# Substitutions in a minibinder for a thioesterase

The target is a thioesterase from Alphaproteobacteria.

Target sequence: MDERRRFHIRFQATEEDIDELGHVNNAVWVTWIQDVSVAHWLTAARPRDADTYVAMVLRHEVDYRGNIRAGEETFAITWVEGKPRGARYARCVEFKDSNGQTLVAALSQWVLIEKATGKLVRVPAEVAAPFLYETRRKEENE

Starting binder: MKIKLKAERFGAYGYIILYLEVNGKDVKIIINEEKDRVFFSSEGEPEAYRFKNLRALLDFLESL

The predicted pose of the binder on its target:
Amino acid sequence: MDERRRFHIRFQATEEDIDELGHVNNAVWVTWIQDVSVAHWLTAARPRDADTYVAMVLRHEVDYRGNIRAGEETFAITWVEGKPRGARYARCVEFKDSNGQTLVAALSQWVLIEKATGKLVRVPAEVAAPFLYETRRKEENE
Amino acid sequence: MKIKLKAERFGAYGYIILYLEVNGKDVKIIINEEKDRVFFSSEGEPEAYRFKNLRALLDFLESL
Repeated sequence: MDERRRFHIRFQATEEDIDELGHVNNAVWVTWIQDVSVAHWLTAARPRDADTYVAMVLRHEVDYRGNIRAGEETFAITWVEGKPRGARYARCVEFKDSNGQTLVAALSQWVLIEKATGKLVRVPAEVAAPFLYETRRKEENE
Repeated sequence: MKIKLKAERFGAYGYIILYLEVNGKDVKIIINEEKDRVFFSSEGEPEAYRFKNLRALLDFLESL
């Protein structure tokens, strides 16, 4: 089975996250999408790469399918979708409730920037490797 | 609880990354106090945890 490099994070809503409708504000969900994405990068990237590069978001596409109230938890899972294309890569984020139902789903486009120059750079294969699944057809690794 | 700081780095987005050993286990703490964001992950574990602040993380660690 092909295993994507997935990152899991738990969030709990607090009263500060809640809007007048009694649920997490839609802008807060975008903030959490950013948080999960940054946390995954800083957790999984090689230290040398995290020192050399920064990722910047270009676009979020967000589907709001459900919500939670203060004190309730959501369980985020995120992964890099597919291979980078030049400096760009796609990231998926899903937030689920305790029953496994998707509350919020996002598809984001990110670019890799070299810190020293401020320029977009083609994503090196070594930088991408911690975020992509292993190719099972090329190597038997069980 | 035994805590050893192994390394500290300044990450992107205003985060500080602390590489620690806690009770003999390698852990990573990623923190931005201005944004009330603390992330904690352990060596070999796929899940990370998000906390509002360091106090919340410490309470969690002490409950282990």

Every structure here, and every gain, loss or tie, is computed rather than measured.

## Round 1: R50A and E62K

Problem: The starting binder has no reliable placement, so the contacts of its Arg50 (strand 5) and Glu62 (helix) are unknown. Do R50A and E62K improve or spoil binding?

Solution: They greatly improve predicted binding, giving the new working design. Binder Ala50 lies against target Ile9 and Phe11 and forms a backbone hydrogen bond with Arg10, while binder Lys62 makes no lasting contact. The small alanine probably lets the strands pair, though neither substitution is tested alone.

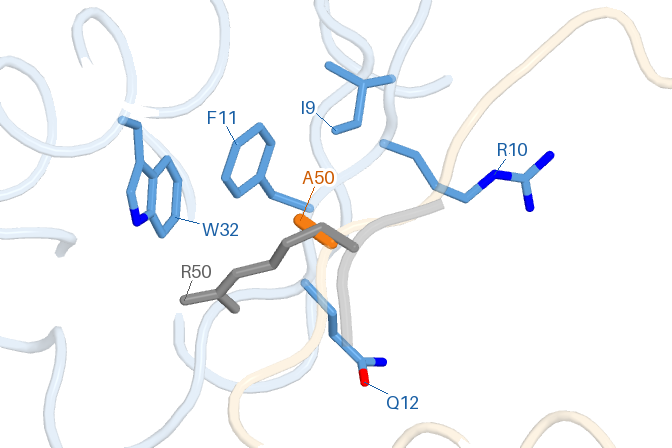
R50A near target Ile9, Arg10 and Phe11, with the old side chain gray, the new orange and target residues blue. Dashes in these pictures mark polar contacts in a single prediction; some don't hold up in repeat predictions, and the text doesn't count them.

## Round 2: Y49E

Problem: Binder Tyr49, on strand 5, rests against target Arg10. If I introduce Y49E, does binding go down?

Solution: Yes, predicted binding drops sharply, leaving no reliable placement. Although glutamate could pair with arginine, the ring's broad surface seems to matter more.

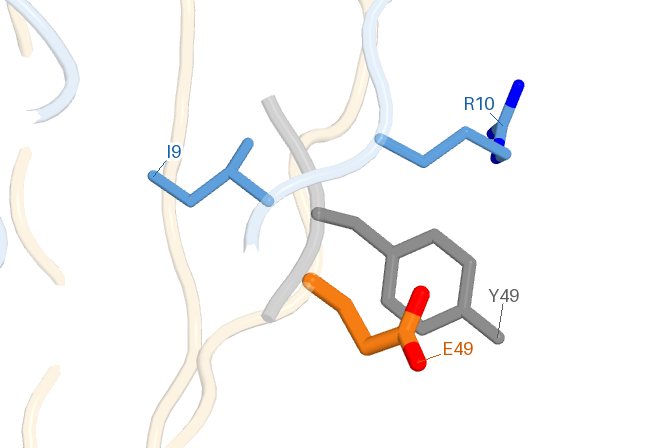
Y49E beside target Ile9 and Arg10.

## Round 3: F39Y and K52H

Problem: Binder Phe39 (strand 4) touches target Ile9, Asp35 and Ala39. The binder's loop residue Lys52 forms salt bridges with target Glu16 and Asp17. Is F39Y with K52H worth pursuing?

Solution: No, it is predicted to bind far worse and docks uncertainly. The hydroxyl may crowd the interface, and mostly neutral histidine would replace lysine poorly.

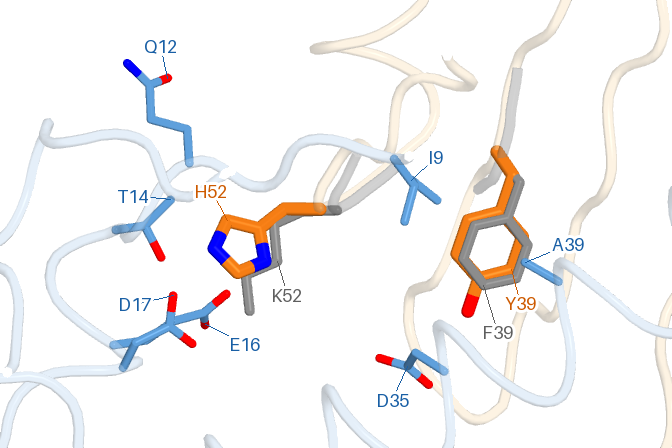
F39Y and K52H overlaid on the earlier pose, near target Ile9, Glu16, Asp17 and Asp35.

## Round 4: Y13L

Problem: The binder's loop residue Tyr13 touches target Val38 and Val54 and hydrogen-bonds to Ala55's backbone. Does Y13L bind more poorly, as my colleague thinks?

Solution: Yes, the prediction agrees. Leucine keeps no stable contact, probably because it lacks tyrosine's reach and hydroxyl.

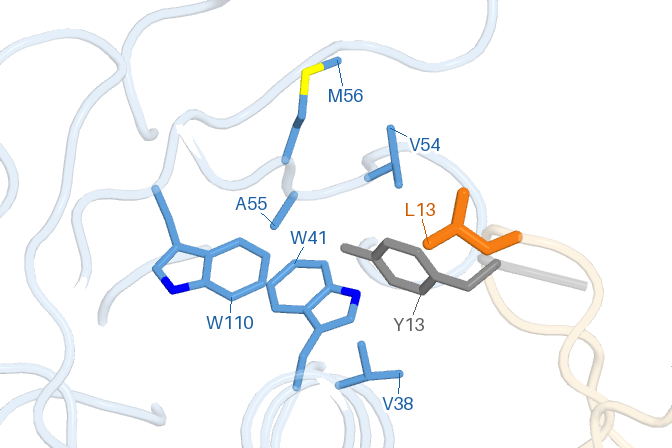
Y13L near target Val38, Val54 and Ala55.

## Round 5: K28R

Problem: Binder Lys28, on strand 3, hydrogen-bonds to target Thr43's backbone. I need a binder at least as good as the working design. Does K28R clear that bar?

Solution: Yes, it roughly matches it in predicted binding, but is not kept. Arginine preserves the bond and adds packing on target Thr43, suggesting that either donor serves.

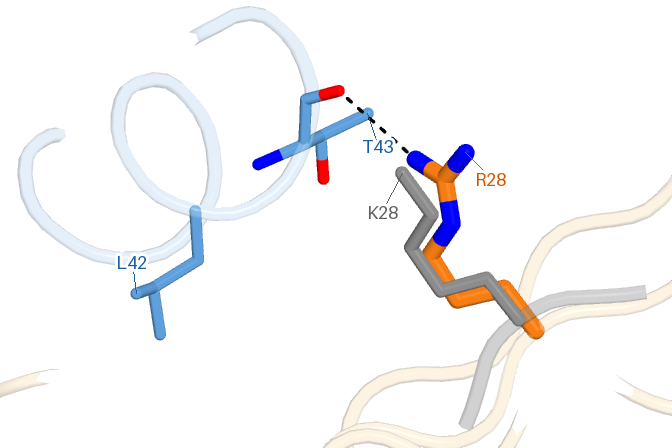
K28R beside target Leu42 and Thr43.

## Round 6: F39L and E47D

Problem: Binder Phe39 meets target Ile9, Asp35 and Ala39. The binder's loop residue Glu47 touches target His8 and pairs with Arg10's charge. Is F39L with E47D a downgrade?

Solution: Yes, a large predicted downgrade, with no dependable complex. Both side chains shrink and may miss their partners, but their effects cannot be separated.

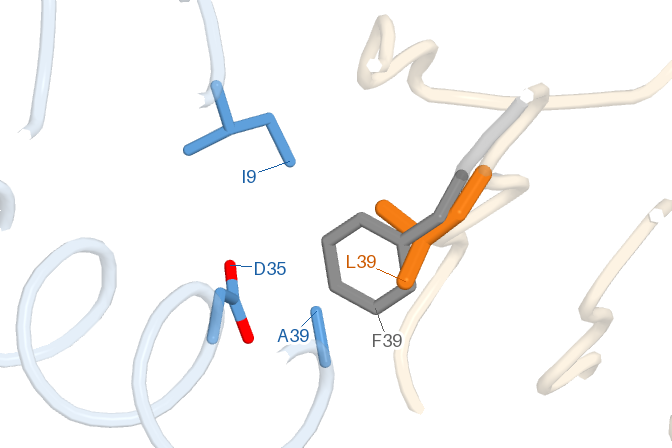
F39L near target Ile9, Asp35 and Ala39.

## Round 7: I30N

Problem: Binder Ile30, on strand 3, touches target Leu42. Could you tell me whether I30N improves or spoils binding?

Solution: It greatly improves predicted binding and is kept. Asparagine still touches target Leu42, which binder Phe39 now reaches too. Binder Lys28 shifts its hydrogen bond to that leucine's backbone, and binder Tyr13 gains target Trp41, while binder Ala12 and Ile17 lose contacts. The benefit may come from this resettling of the neighbors.

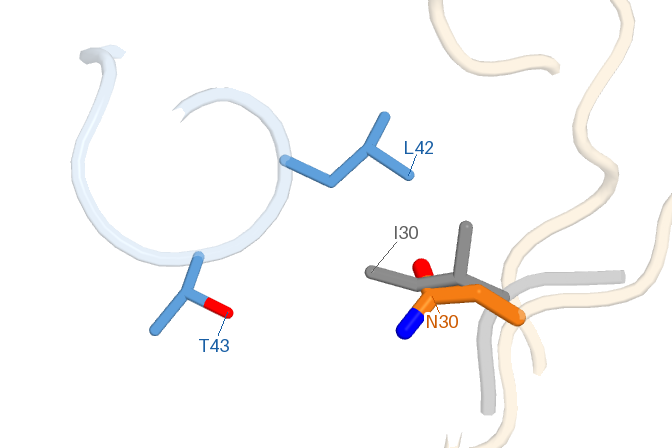
I30N beside target Leu42 and Thr43.

## Round 8: R37K

Problem: Binder Arg37, on strand 4, lies against target Phe11 and forms a salt bridge with Asp35. If I introduce R37K, does binding go down?

Solution: Yes, predicted binding drops. Lysine keeps the salt bridge but loses target Phe11, suggesting that arginine's flat guanidinium group supplies packing as well as charge.

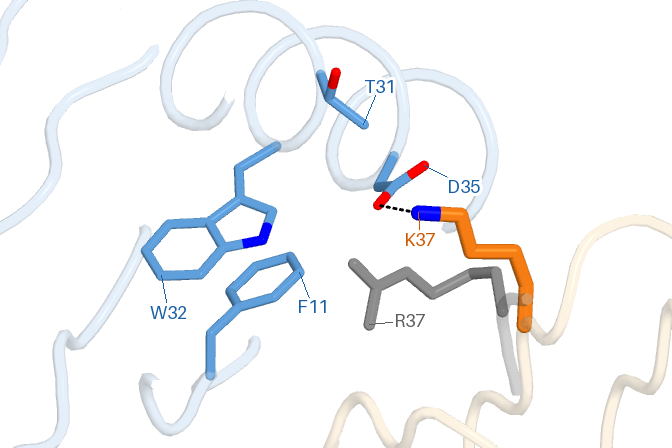
R37K near target Phe11 and Asp35.

## Round 9: F39Y

Problem: Binder Phe39 now sits among target Ile9, Asp35, Ala39 and Leu42. Is F39Y alone worth pursuing?

Solution: No, it is predicted to bind far worse, with no settled position. One hydroxyl is enough, probably because this snug, largely nonpolar site cannot accommodate it.

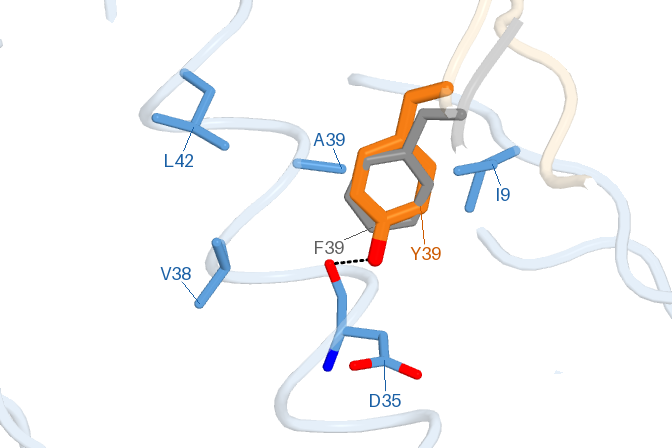
F39Y among target Ile9, Asp35, Ala39 and Leu42.

## Round 10: F39Y and A48F

Problem: Binder Phe39 fills that same site. Binder Ala48 (strand 5) touches target Phe7 and Ile9 and pairs with the backbone of His8 and Arg10. My colleague expects F39Y with A48F to bind more poorly. Is that so?

Solution: Yes, predicted binding is far weaker and the placement uncertain. F39Y alone does the same, so this says little about A48F.

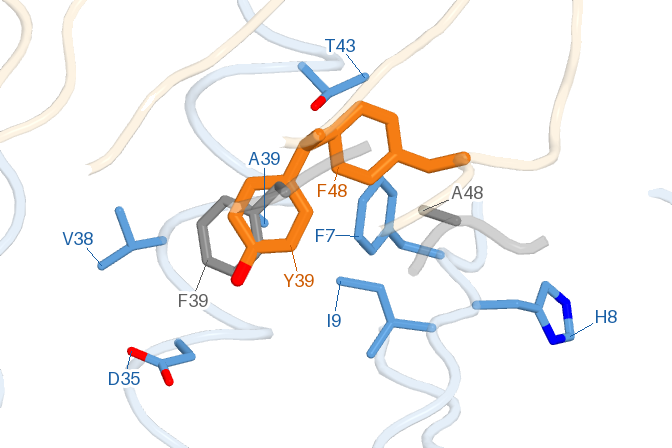
A48F and F39Y near target Phe7, Ile9 and Ala39.

## Round 11: E45D and E47W

Problem: In a binder loop, Glu45 has no regular partner, while Glu47 touches target His8, Ile9 and Arg10, forming a salt bridge with the last. Does E45D with E47W at least match the working design?

Solution: Yes, it surpasses it in predicted binding, and both substitutions are kept. Binder Trp47 trades the salt bridge for contact with target Phe75, and binder Tyr49 gains a hydrogen bond to target Arg10. Binder Asp45 stays unengaged, so the broad indole is a plausible but unisolated cause.

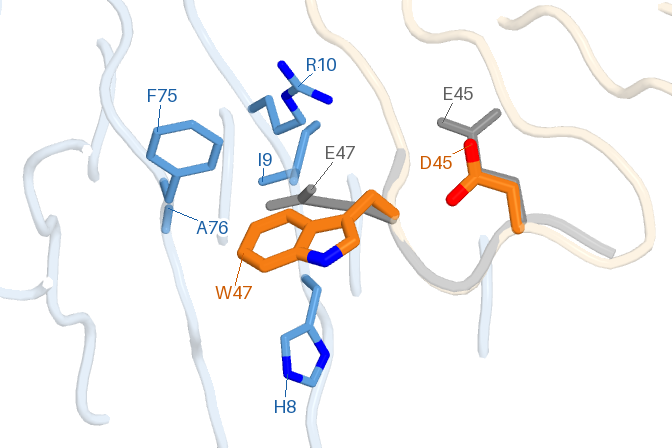
E47W and E45D with target His8, Arg10 and Phe75.

## Round 12: A12G and W47D

Problem: Binder Ala12 (strand 1) grazes target Trp41 and Leu42, and binder Trp47 covers target His8, Ile9, Arg10 and Phe75. Should A12G with W47D be considered a downgrade?

Solution: No, it is a predicted lateral move and is not adopted. Glycine just brushes target Leu42, and binder Tyr49 loses its hydrogen bond. Aspartate forms a salt bridge with target Arg10, perhaps offsetting the lost packing.

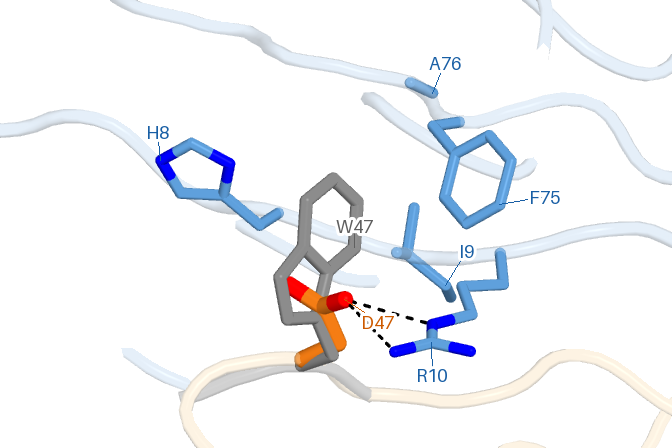
W47D near target His8, Arg10 and Phe75.

## Round 13: F60Y

Problem: Phe60, in the binder's helix, has no consistent target contact. Does F60Y tend to improve or spoil binding?

Solution: It seems to do neither in the prediction and is not kept. Tyrosine also stays out of contact, which probably explains the tie.

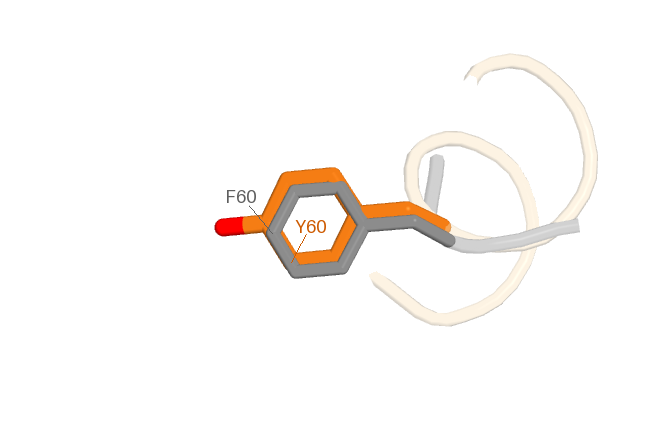
F60Y, with no target residue close enough to draw.

## Round 14: A12Y and W47Q

Problem: Binder Ala12 skims target Trp41 and Leu42, and binder Trp47 spans target His8 to Arg10 and Phe75. If I introduce A12Y and W47Q, does binding go down?

Solution: Yes, predicted binding drops. Tyrosine packs widely around target Val38, Trp41 and Val54 and bonds to Ala55's backbone. Glutamine bonds to target His8's backbone but loses Arg10 and Phe75. Those losses may outweigh the gains, though either substitution could be responsible.

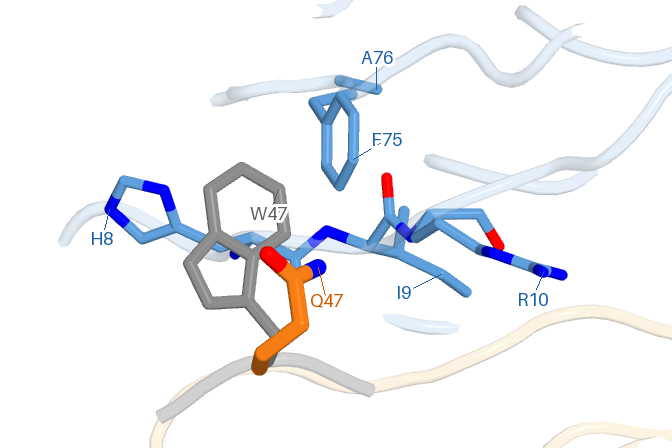
W47Q near target His8, Arg10 and Phe75.

## Round 15: W47E and Y49F

Problem: Binder Trp47 reaches target Arg10 and Phe75, and binder Tyr49 hydrogen-bonds to that arginine. Is W47E with Y49F worth pursuing?

Solution: No, it is predicted to bind worse. Glutamate regains the salt bridge but loses target Phe75, while phenylalanine touches target Arg10 without the hydrogen bond. This largely undoes the contacts gained in round 11, which may explain the decline.

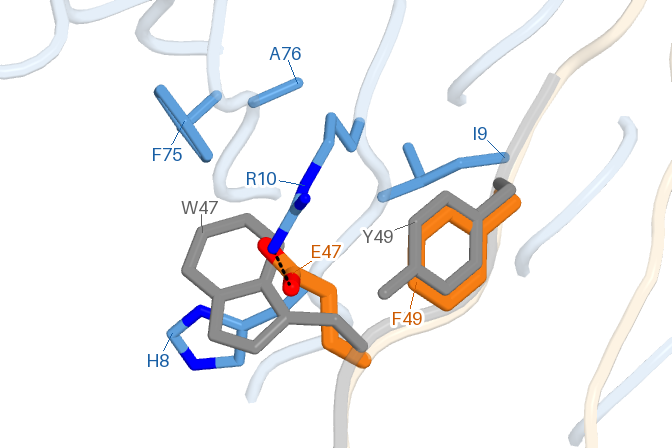
W47E and Y49F near target Arg10 and Phe75.

## Round 16: K28R and A48I

Problem: Binder Lys28 bonds to target Leu42's backbone, and binder Ala48 faces target Phe7 and Ile9. Does K28R with A48I bind more poorly, as my colleague suspects?

Solution: Yes, far more poorly in the prediction. Both positions keep their partners, so the contacts do not readily explain it. Since K28R was neutral earlier, isoleucine's bulk may be straining the strand pairing.

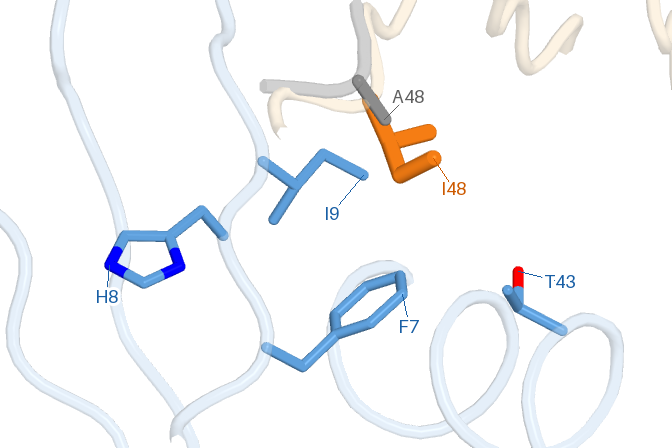
A48I near target Phe7, His8 and Ile9.

## Round 17: R37K and W47D

Problem: Binder Arg37 engages target Phe11 and Asp35, and binder Trp47 covers target His8 to Arg10 and Phe75. Is R37K with W47D at least as good as the working design?

Solution: No, its predicted binding falls short. Lysine and aspartate form salt bridges with target Asp35 and Arg10 respectively, but packing on Phe11 and Phe75 disappears. Given round 8, R37K could account for the drop.

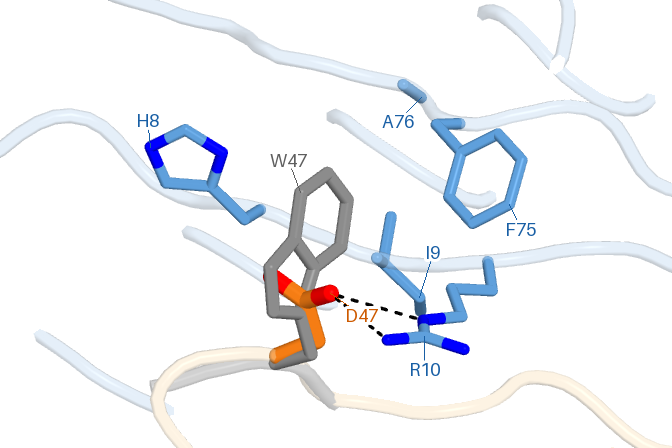
W47D beside target Ile9, Arg10 and Phe75.

## Round 18: A50S and L57F

Problem: Binder Ala50 nestles against target Ile9 and Phe11, while Leu57, in the binder's helix, has no lasting target contact. Is A50S with L57F a downgrade?

Solution: Yes, a large predicted downgrade. Serine keeps alanine's contacts and phenylalanine adds none, but binder Arg37 loses target Phe11 and binder Lys52 loses target Thr14. A buried hydroxyl or a bulkier helix residue might shift the binder.

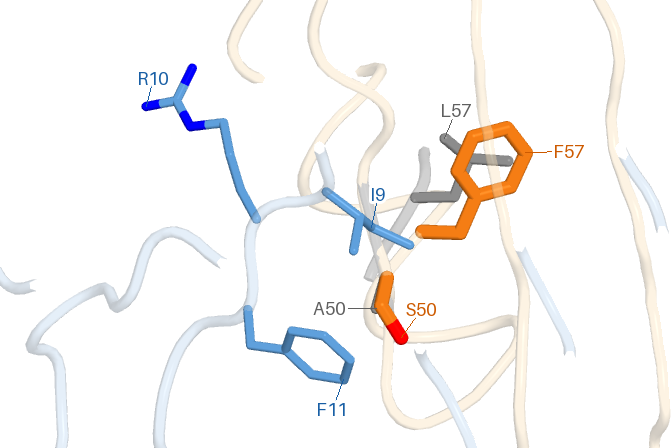
A50S and L57F with target Ile9, Arg10 and Phe11.

## What this target wants from a binder

The best design overall carries I30N, E45D, E47W, R50A and E62K. It has a confidently modelled interface and is predicted to bind far better than the start.

Final binder: MKIKLKAERFGAYGYIILYLEVNGKDVKININEEKDRVFFSSEGDPWAYAFKNLRALLDFLKSL

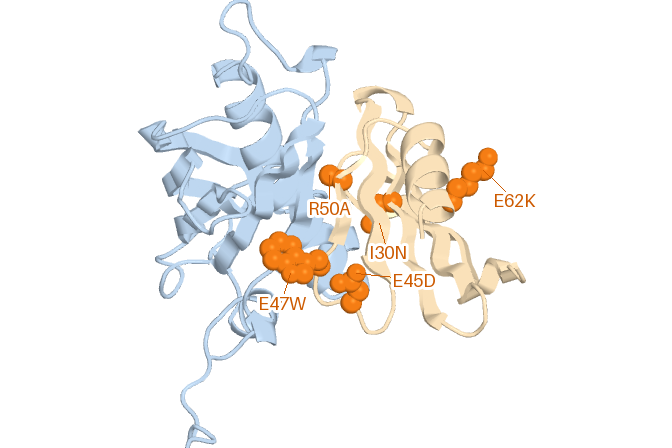
The final complex, with the target pale blue, the binder pale orange and changed side chains as orange spheres.

The predictions favor a binder strand paired with the backbone of target His8 and Arg10. Small alanines suit binder positions 48 and 50, with tyrosine between them lying on target Arg10. Tryptophan serves at binder position 47, although aspartate does comparably alongside A12G.

Along the target's helix, they favor binder Phe39 against target Ala39 and Leu42, binder Asn30 beside that leucine, and binder Arg37 linking target Asp35 and Phe11. Binder Tyr13 supplies a ring and a hydrogen bond near target Val38 and Ala55, while binder Lys52 complements the acidic target Glu16 and Asp17.

They disfavor F39Y and Y49E strongly, and Y13L and R37K plainly. Larger or more polar residues at binder positions 48 and 50 also look risky, though that evidence comes only from paired substitutions.